A proline in a surface loop, flanked by aspartates, is the most distinctive residue of this site on the bacterial flagellar protein FliL. Beside it lies a helix with several acidic side chains, and from there the site runs across β-strands to a loop carrying arginine, serine and leucine. The binder is an 87-residue miniprotein. All structures and outcomes described here come from a structural model and are plausible predictions, untested by experiment.

Target sequence: MLKIVPLFLLLLATLPTPAQEQPKEVVYYGFDPDIVTNYISGNRRSLGYIRITVELMLEDKSFLPAIEHHEPLILDIIYGTISKQPEDKIKSLTGREEIRLALLDQLQQAMKREAGNTIIRDILFTKYLYQ

Starting binder sequence: SVRAMIEAVNVRVYELLELIRRLEDRLRAIKRRGGGSPADKAELASLNAQLEVALVALKRSVSLNFALYAEEERQERARRGLPPPPQ

Co-folded model of the target and the binder:
């Protein structure tokens, strides 16, 4: 009488093991060349400009294709956010931080809407030069 | 008039910003696909040269814009009998 146990052991060996969660591999995605756009002068009749280098900190390297796919949208959001800023906000340390956090929030919301995940953990201004 | 010059320089600044954005978008597109062919390297060199010229023109136009605004304020204060603004 052949035992059924060997067949069940073979089937158990083919069952998926509970997946051990892979470590996330954080990566940075930078824009090159720099982003150049206006800001609003305090009198609203003259224009200043700012030159920035923006780097995105991604939650995992697997999100690189999604970021590359959505690059035009991401750039439009960066240009749109910066170009609406008043001079006093652009030129202050507190204002720069507020702009960075607002941009992060807008990018995260856009990625959640378009890709189903916020994707972007943080952003950095690695150059921030204005006139 | 100073105001007319301010408006003309504002148009120039916006035109330069749009040109710079197009140049930068083209540079990013070439670099994203590797950019290593001789034709790509020549185009990158040309675009970078155009970008440098446009950035110089932008800096000069923005500086002129600020100077024209300061002159308009000086003329307005003088017309109203007010002292000139501090330098």
């Amino acid at each position: 009488m052949l035992k059924i146990v060997p067949l069940f052991l073979l089937l158990l060996a083919t069952l998926p093991t509970p997946a051990q969660e892979q470590p996330k591999e954080v990566v940075y995605y930078g824009f090159d060349p720099d982003i150049v756009t206006n800001y609003i002068s305090g009198n609203r009749r003259s224009l200043g400009y700012i030159r920035i280098t923006v780097e995105l900190m991604l939650e995992d390297k697997s999100f690189l294709p999604a970021i590359e796919h959505h690059e035009p949208l991401i750039l439009d959001i960066i240009y749109g956010t910066i170009s609406k800023q008043p001079e006093d906000k652009i030129k202050s340390l507190t204002g720069r931080e507020e702009i960075r956090l607002a941009l992060l929030d807008q990018l995260q919301q856009a990625m959640k809407r378009e890709a189903g995940n916020t994707i972007i953990r943080d952003i950095l201004f690695t150059k921030y030069l204005y006139q | 008039s100073v105001r007319a010059m301010i408006e003309a320089v504002n148009v120039r600044v916006y035109e330069l910003l749009e040109l710079i954005r197009r140049l930068e978008d083209r540079l990013r597109a070439i670099k994203r696909r590797g950019g290593g062919s001789p034709a790509d390297k020549a185009e990158l060199a040309s675009l970078n040269a155009q970008l440098e010229v446009a950035l110089v023109a932008l800096k000069r136009s923005v500086s002129l814009n600020f100077a024209l605004y300061a002159e308009e304020e000086r003329q307005e204060r003088a017309r109203r009998g007010l002292p000139p603004p501090p330098q």

The binder's first helix spans the site, from the target's Arg45–Leu47 loop to that proline, Pro33. Its second helix lies against target Val36, Tyr49 and the C-terminal Gln131, and also reaches the Arg45 loop. Each step mutates the parent, meaning the best binder so far, and is compared with it. Mutations carry forward only when the variant becomes the new parent.

Step 1 combines Asn10Trp with Lys59Gly and is far inferior by the score. In the parent, Asn10 hydrogen-bonds to the backbone of target Arg45, and Lys59 makes a backbone hydrogen bond with target Gln131. The variant cannot be placed reliably on FliL. Tryptophan may crowd the loop, or glycine may loosen the second helix.

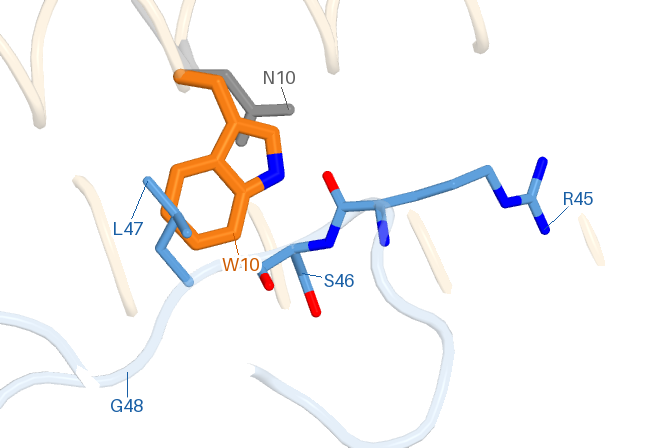
Asn10Trp overlaid on the parent's pose near target Arg45 to Gly48, with the old side chain gray, the new one orange and target residues blue. In every panel, a dashed line is a polar contact in that particular model; the text follows the consensus of the predictions, so the two can differ.

Step 2, Val62Phe with Ser63Ala, also scores far below the parent. Val62 sits against target Tyr49 and Gln131, while Ser63 hydrogen-bonds to that glutamine. No dependable structure emerges for the variant, but a phenyl ring could be too large for the valine's space, and alanine lacks the serine's hydroxyl.

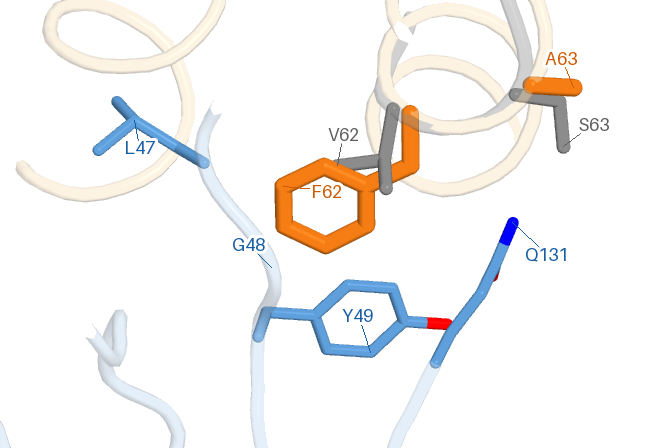
Val62Phe and Ser63Ala on the parent's pose, beside target Leu47, Tyr49 and Gln131.

With Glu24Ser and Leu27Ile, step 3 is far superior by the score and becomes the parent. Both positions touch target Pro33 before and after, while the hydrogen bond from Glu24 to target Tyr79 disappears, as do those made by binder Asn10 and Lys59. These losses do not explain the gain. Removing a negative charge near the target's aspartates may help, or isoleucine may fit the proline better.

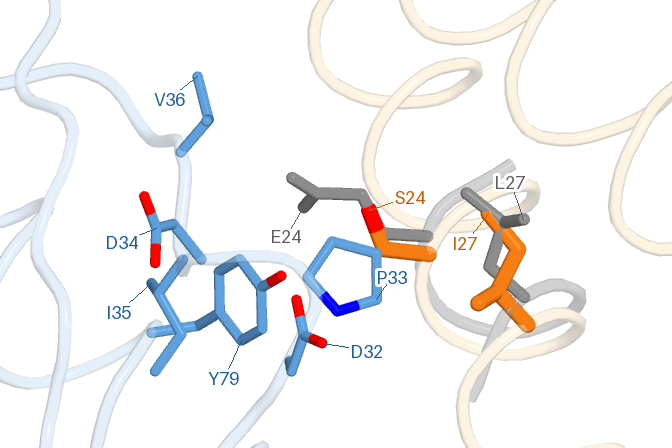
Glu24Ser and Leu27Ile with target Asp32 to Val36 and Tyr79.

Step 4 introduces Glu18Ala and Arg28Tyr, giving a design that is superior by the score and replaces the parent. Position 18 has no lasting contact with FliL in either form. Arg28 hydrogen-bonds to the backbone of target Pro33 and Asp34 and leans on Leu75. Tyr28 keeps the Pro33 bond and lays its ring against target Phe31, Asp32, Pro33 and Leu75. Nearby, binder Lys31 gains a hydrogen bond to the backbone of target Asp32, although binder Ser24 loses touch with the proline. The broader packing is a plausible cause, but a contribution from Ala18 cannot be excluded.

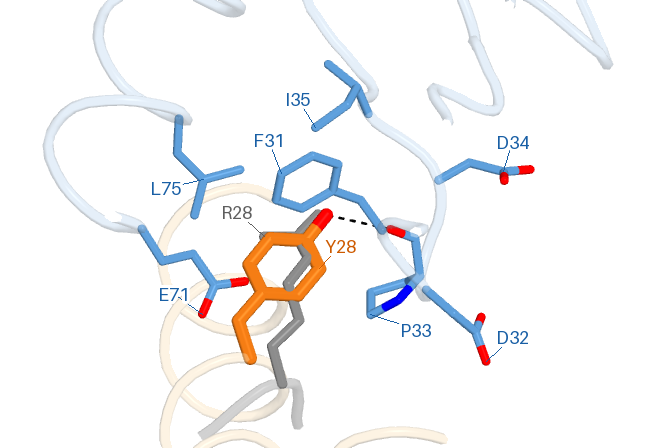
Arg28Tyr among target Phe31 to Ile35, Glu71 and Leu75.

Leu17Ser and Lys31Asn make step 5 far inferior by the score. Leu17 covers target Thr37 and Asn38 in the middle of the site, and Lys31 holds target Asp32 through a salt bridge as well as the backbone bond. The variant's placement is uncertain. Serine would cover less of the strand, and asparagine has neither the reach nor the charge of lysine.

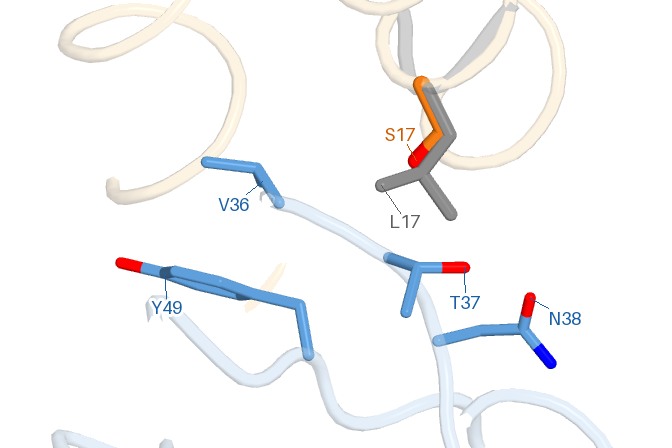
Leu17Ser on the parent's pose, with target Val36, Thr37, Asn38 and Tyr49.

In step 6, Tyr28Phe and Lys31Leu give a far inferior score. There is no trustworthy pose to inspect, but phenylalanine lacks the hydroxyl that bonds to the backbone of target Pro33, and leucine cannot form a salt bridge with target Asp32. This suggests that the proline loop needs polar partners in addition to hydrophobic cover.

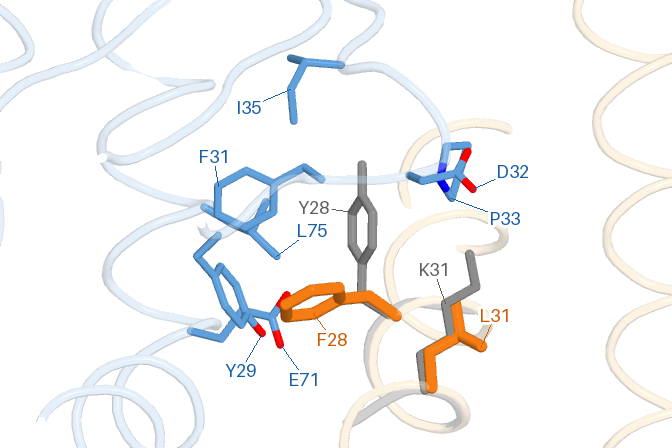
Tyr28Phe and Lys31Leu on the parent's pose, near target Phe31, Asp32, Pro33 and Leu75.

Step 7 pairs Arg21Asp with Ala70Ile and is likewise far inferior. Arg21 forms a salt bridge with target Asp76 and rests on Tyr79, whereas binder Ala70 makes no consistent contact. The model does not settle on a complex. Placing an aspartate opposite an aspartate is the likelier cause, since it would turn attraction into repulsion.

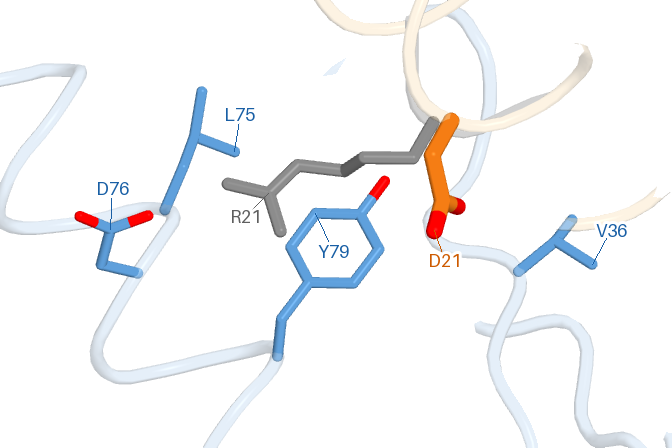
Arg21Asp on the parent's pose, with target Val36, Leu75, Asp76 and Tyr79.

Tyr28Arg and Tyr69Asp leave step 8 about level with the parent, which stays. Arg28 recovers its bond to the backbone of target Asp34 but gives up much of the ring's packing. Tyr69 lies along target Arg44, Arg45 and Ser46, whereas Asp69 hydrogen-bonds to that serine, and binder Arg3 and Ile6 now touch the same loop. Gains and losses may cancel.

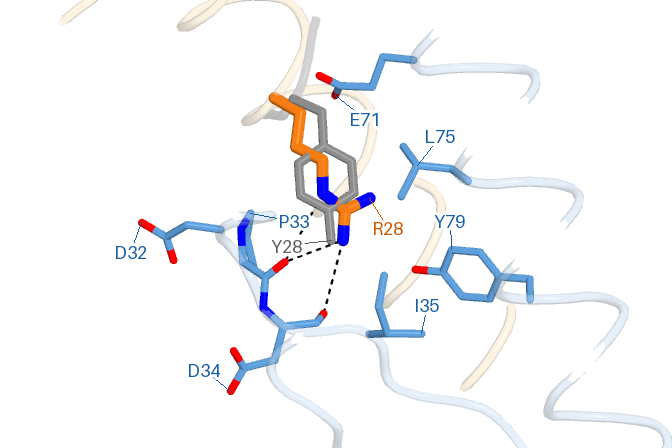
Tyr28Arg with target Asp32 to Ile35, Leu75 and Tyr79.

Step 9, carrying Arg21Met and Glu73Asn, is far inferior by the score. Glu73 has no stable partner on FliL in the parent, and the variant yields no reliable complex. Methionine could in principle lie against target Tyr79, but it cannot replace the salt bridge to Asp76. Together with step 7, this points to a need for positive charge at binder position 21, though neither step changes it alone.

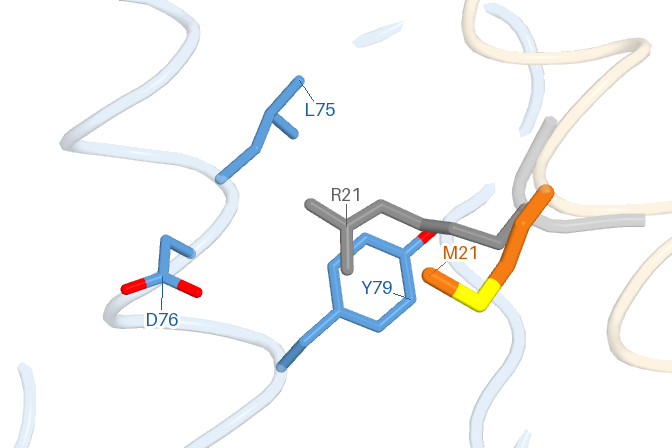
Arg21Met with target Leu75, Asp76 and Tyr79.

Val13Ile and Glu73Lys, in step 10, leave the score essentially unchanged and are not kept. Isoleucine meets target Leu47 as valine does, and binder position 73 still has no steady partner. Binder Asn10 regains its bond to the backbone of target Arg45, without evident benefit. There appears to be room for the extra carbon at position 13.

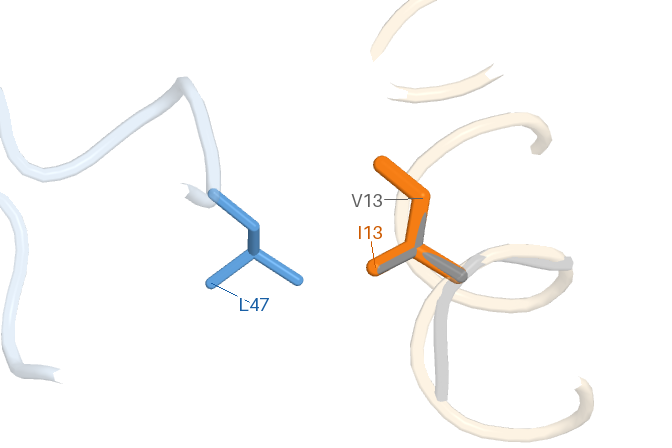
Val13Ile beside target Leu47.

Step 11 combines Tyr28Arg with Ala70Glu, and the result is inferior by the score. Arg28 makes the same contacts as in step 8, and Glu70 does not engage FliL. This time binder Lys31 loses its bond to the backbone of target Asp32, and binder Arg32 its packing against target Glu71, although a few contacts return elsewhere. Since Tyr28Arg also appears in a level variant, the difference presumably lies with its companion: Glu70 may carry a cost, or Asp69 may compensate in step 8.

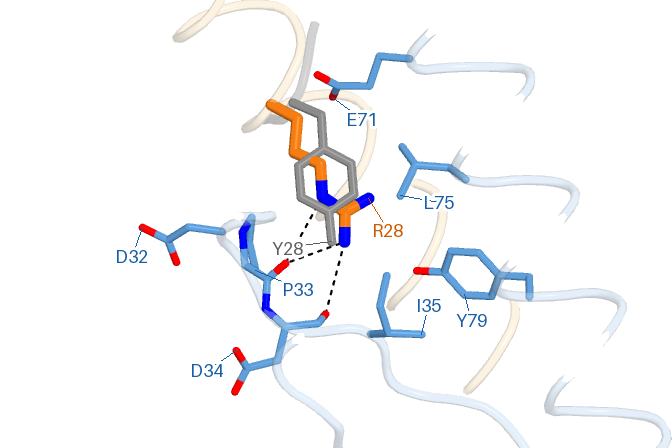
Tyr28Arg near target Asp32, Pro33, Asp34, Glu71 and Leu75.

Phe66His and Tyr69Glu make step 12 superior by the score, and both pass into the new parent. Where Phe66 rests on target Ser46, His66 hydrogen-bonds to the backbone of target Leu47 and touches Gln131. Binder Glu69 exchanges the tyrosine's spread of loop contacts for packing and a salt bridge with target Arg45. Polar side chains seem well suited to this positively charged loop and its accessible backbone, but the share of each mutation is unknown.

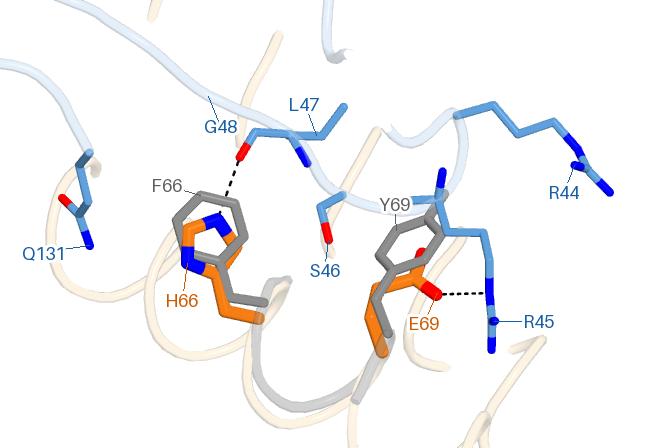
Phe66His and Tyr69Glu with target Arg44 to Gly48 and Gln131.

Step 13, Tyr28Arg with Glu69Val, is comparable to the parent and does not replace it. Arg28 again trades ring packing for backbone bonding, and here also hydrogen-bonds to target Tyr79. Val69 stays against target Arg45 without a salt bridge, while binder Asn65 picks up a bond to that arginine's backbone. The new bonds may offset what is lost.

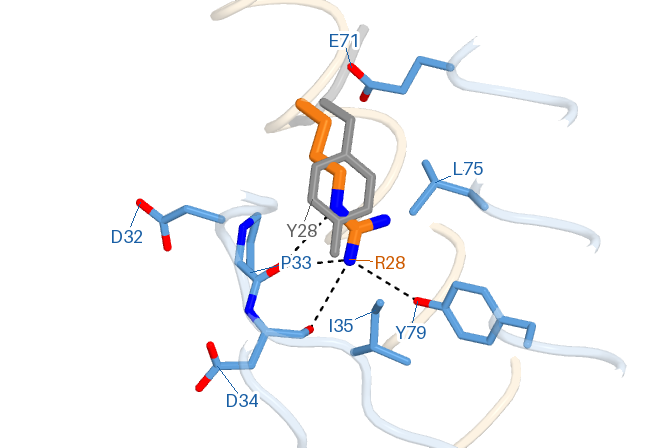
Tyr28Arg beside target Pro33, Asp34, Leu75 and Tyr79.

With Lys59Met and Asn65Ser in step 14, the score again holds steady and the parent stands. The backbone hydrogen bond from position 59 to target Gln131, present again in this parent, survives with methionine, as expected of a bond that does not use the side chain. Asn65 packs against target Leu47 and bonds to its backbone, whereas the shorter Ser65 only grazes the loop. Those asparagine contacts appear dispensable here.

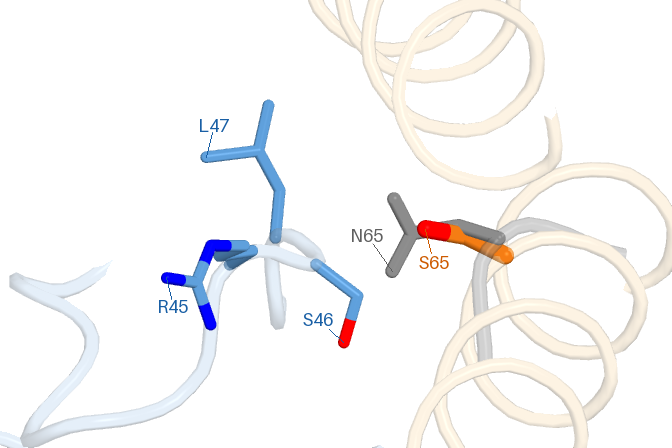
Asn65Ser with target Arg45, Ser46 and Leu47.

Step 15 brings Leu58Glu and Glu69Arg and is far inferior by the score. The binder adopts a different pose. Position 58 leaves target Tyr49 and merely brushes target Leu124, and Arg69 finds no lasting partner. In the parent's pose, glutamate would put a charge into a hydrophobic contact and arginine would face target Arg45, so either could drive the shift.

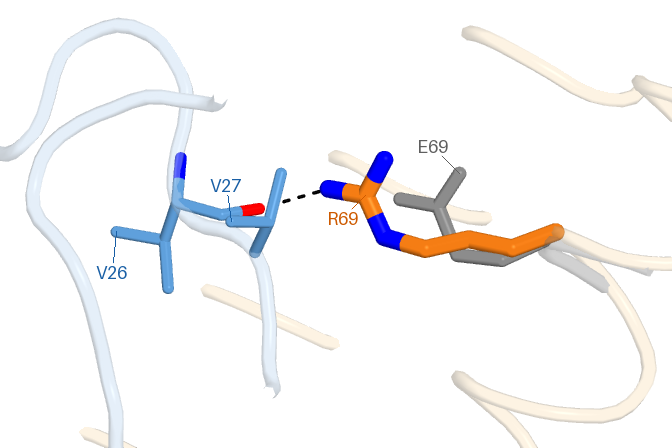
Glu69Arg with the parent laid onto the variant's pose, showing target Val26 and Val27.

Leu55Lys and Val62Leu, in step 16, also produce a far inferior score. Leu55 normally covers target Val36, and Val62 fits against target Tyr49 and Gln131. With no credible pose for the variant, the reasons are inferred: lysine is a poor match for a nonpolar strand residue, and leucine, like phenylalanine in step 2, may be too large for position 62.

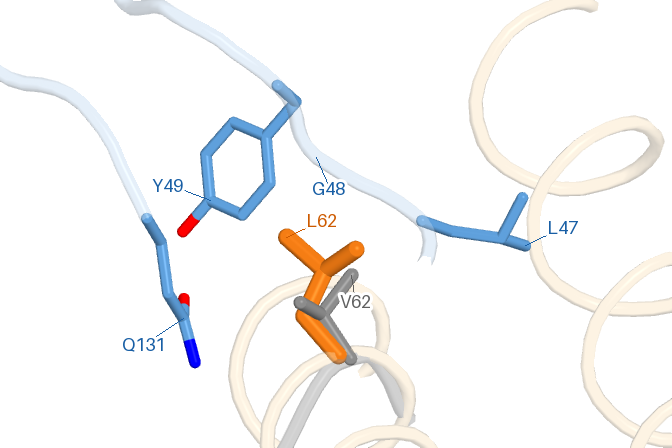
Val62Leu on the parent's pose, near target Leu47, Gly48, Tyr49 and Gln131.

Step 17, with Tyr28Trp and Glu69Val, roughly ties the parent and is set aside. Tryptophan preserves the bond to the backbone of target Pro33 and the packing on Pro33 and Leu75, while its other contacts move from target Phe31 and Asp32 to Ile35 and Tyr79. Like tyrosine, it offers both a ring and a hydrogen-bond donor. Val69 again gives up the salt bridge as binder Asn65 bonds to the backbone of target Arg45.

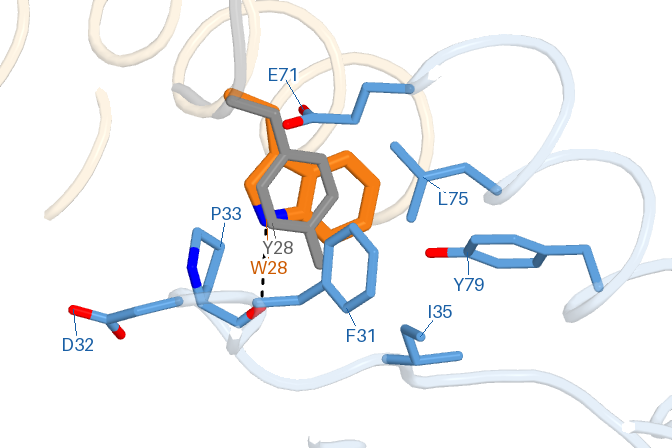
Tyr28Trp among target Phe31, Asp32, Pro33, Ile35, Leu75 and Tyr79.

In step 18, Lys59Glu and Asn65Asp make no appreciable difference to the score, so neither is carried forward. Glu59 loses the backbone bond and only skims target Tyr49 and Gln131. Asp65 retains the hydrogen bond to the backbone of target Leu47, though not the packing. As in step 14, these binder positions appear tolerant.

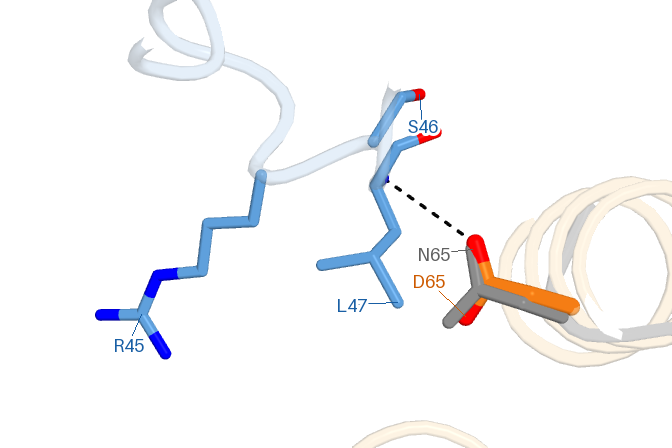
Asn65Asp beside target Arg45, Ser46 and Leu47.

Step 19 combines Arg32Met with Leu58Phe and is far inferior by the score. Binder Arg32 lies along target Glu68, Glu71 and Pro72, forming a salt bridge with Glu71, and binder Leu58 sits on target Tyr49. The variant has no well-defined position on FliL. Losing the charge beside the acidic helix could be responsible, as could pressing a rigid ring against the tyrosine.

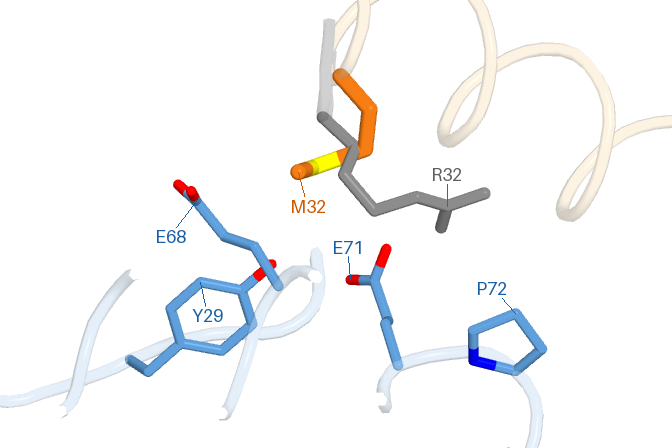
Arg32Met on the parent's pose, with target Tyr29, Glu68, Glu71 and Pro72.

The best design overall is that of step 12, which carries Glu18Ala, Glu24Ser, Leu27Ile, Arg28Tyr, Phe66His and Tyr69Glu. It is far superior to the start by the score, and its interface is predicted with confidence.

Final binder sequence: SVRAMIEAVNVRVYELLALIRRLSDRIYAIKRRGGGSPADKAELASLNAQLEVALVALKRSVSLNHALEAEEERQERARRGLPPPPQ

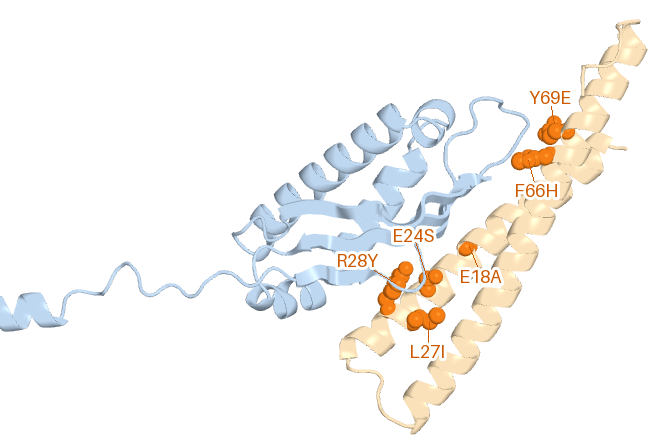
The whole final complex, with FliL pale blue, the binder pale orange and the side chains that differ from the start as orange spheres.

The predictions favor a binder with a hydrophobic center and polar contacts at both ends, although the paired mutations make each positional preference an inference. Around target Pro33, they favor serine at binder position 24 together with isoleucine at 27, and a large side chain at 28 that can donate a hydrogen bond to the loop's backbone. Tyrosine serves there, with tryptophan and arginine comparable in some combinations. Binder Arg21, Lys31 and Arg32 supply positive charges for target Asp76, Asp32 and Glu71, respectively. In the center, aliphatic residues are preferred: binder Leu17 on target Thr37 and Asn38, Leu55 on target Val36, and Leu58 and Val62 on target Tyr49. At the target's Arg45 loop, histidine at 66 with glutamate at 69 is favored over the original aromatic pair, though the salt bridge does not appear essential.

Binder positions 13, 59 and 65 accept some variation, with glycine at 59 remaining suspect. The changes to avoid are removing the positive charges that face the target's acids, putting polar or charged residues into the hydrophobic center, and adding bulk at positions 10, 58 or 62.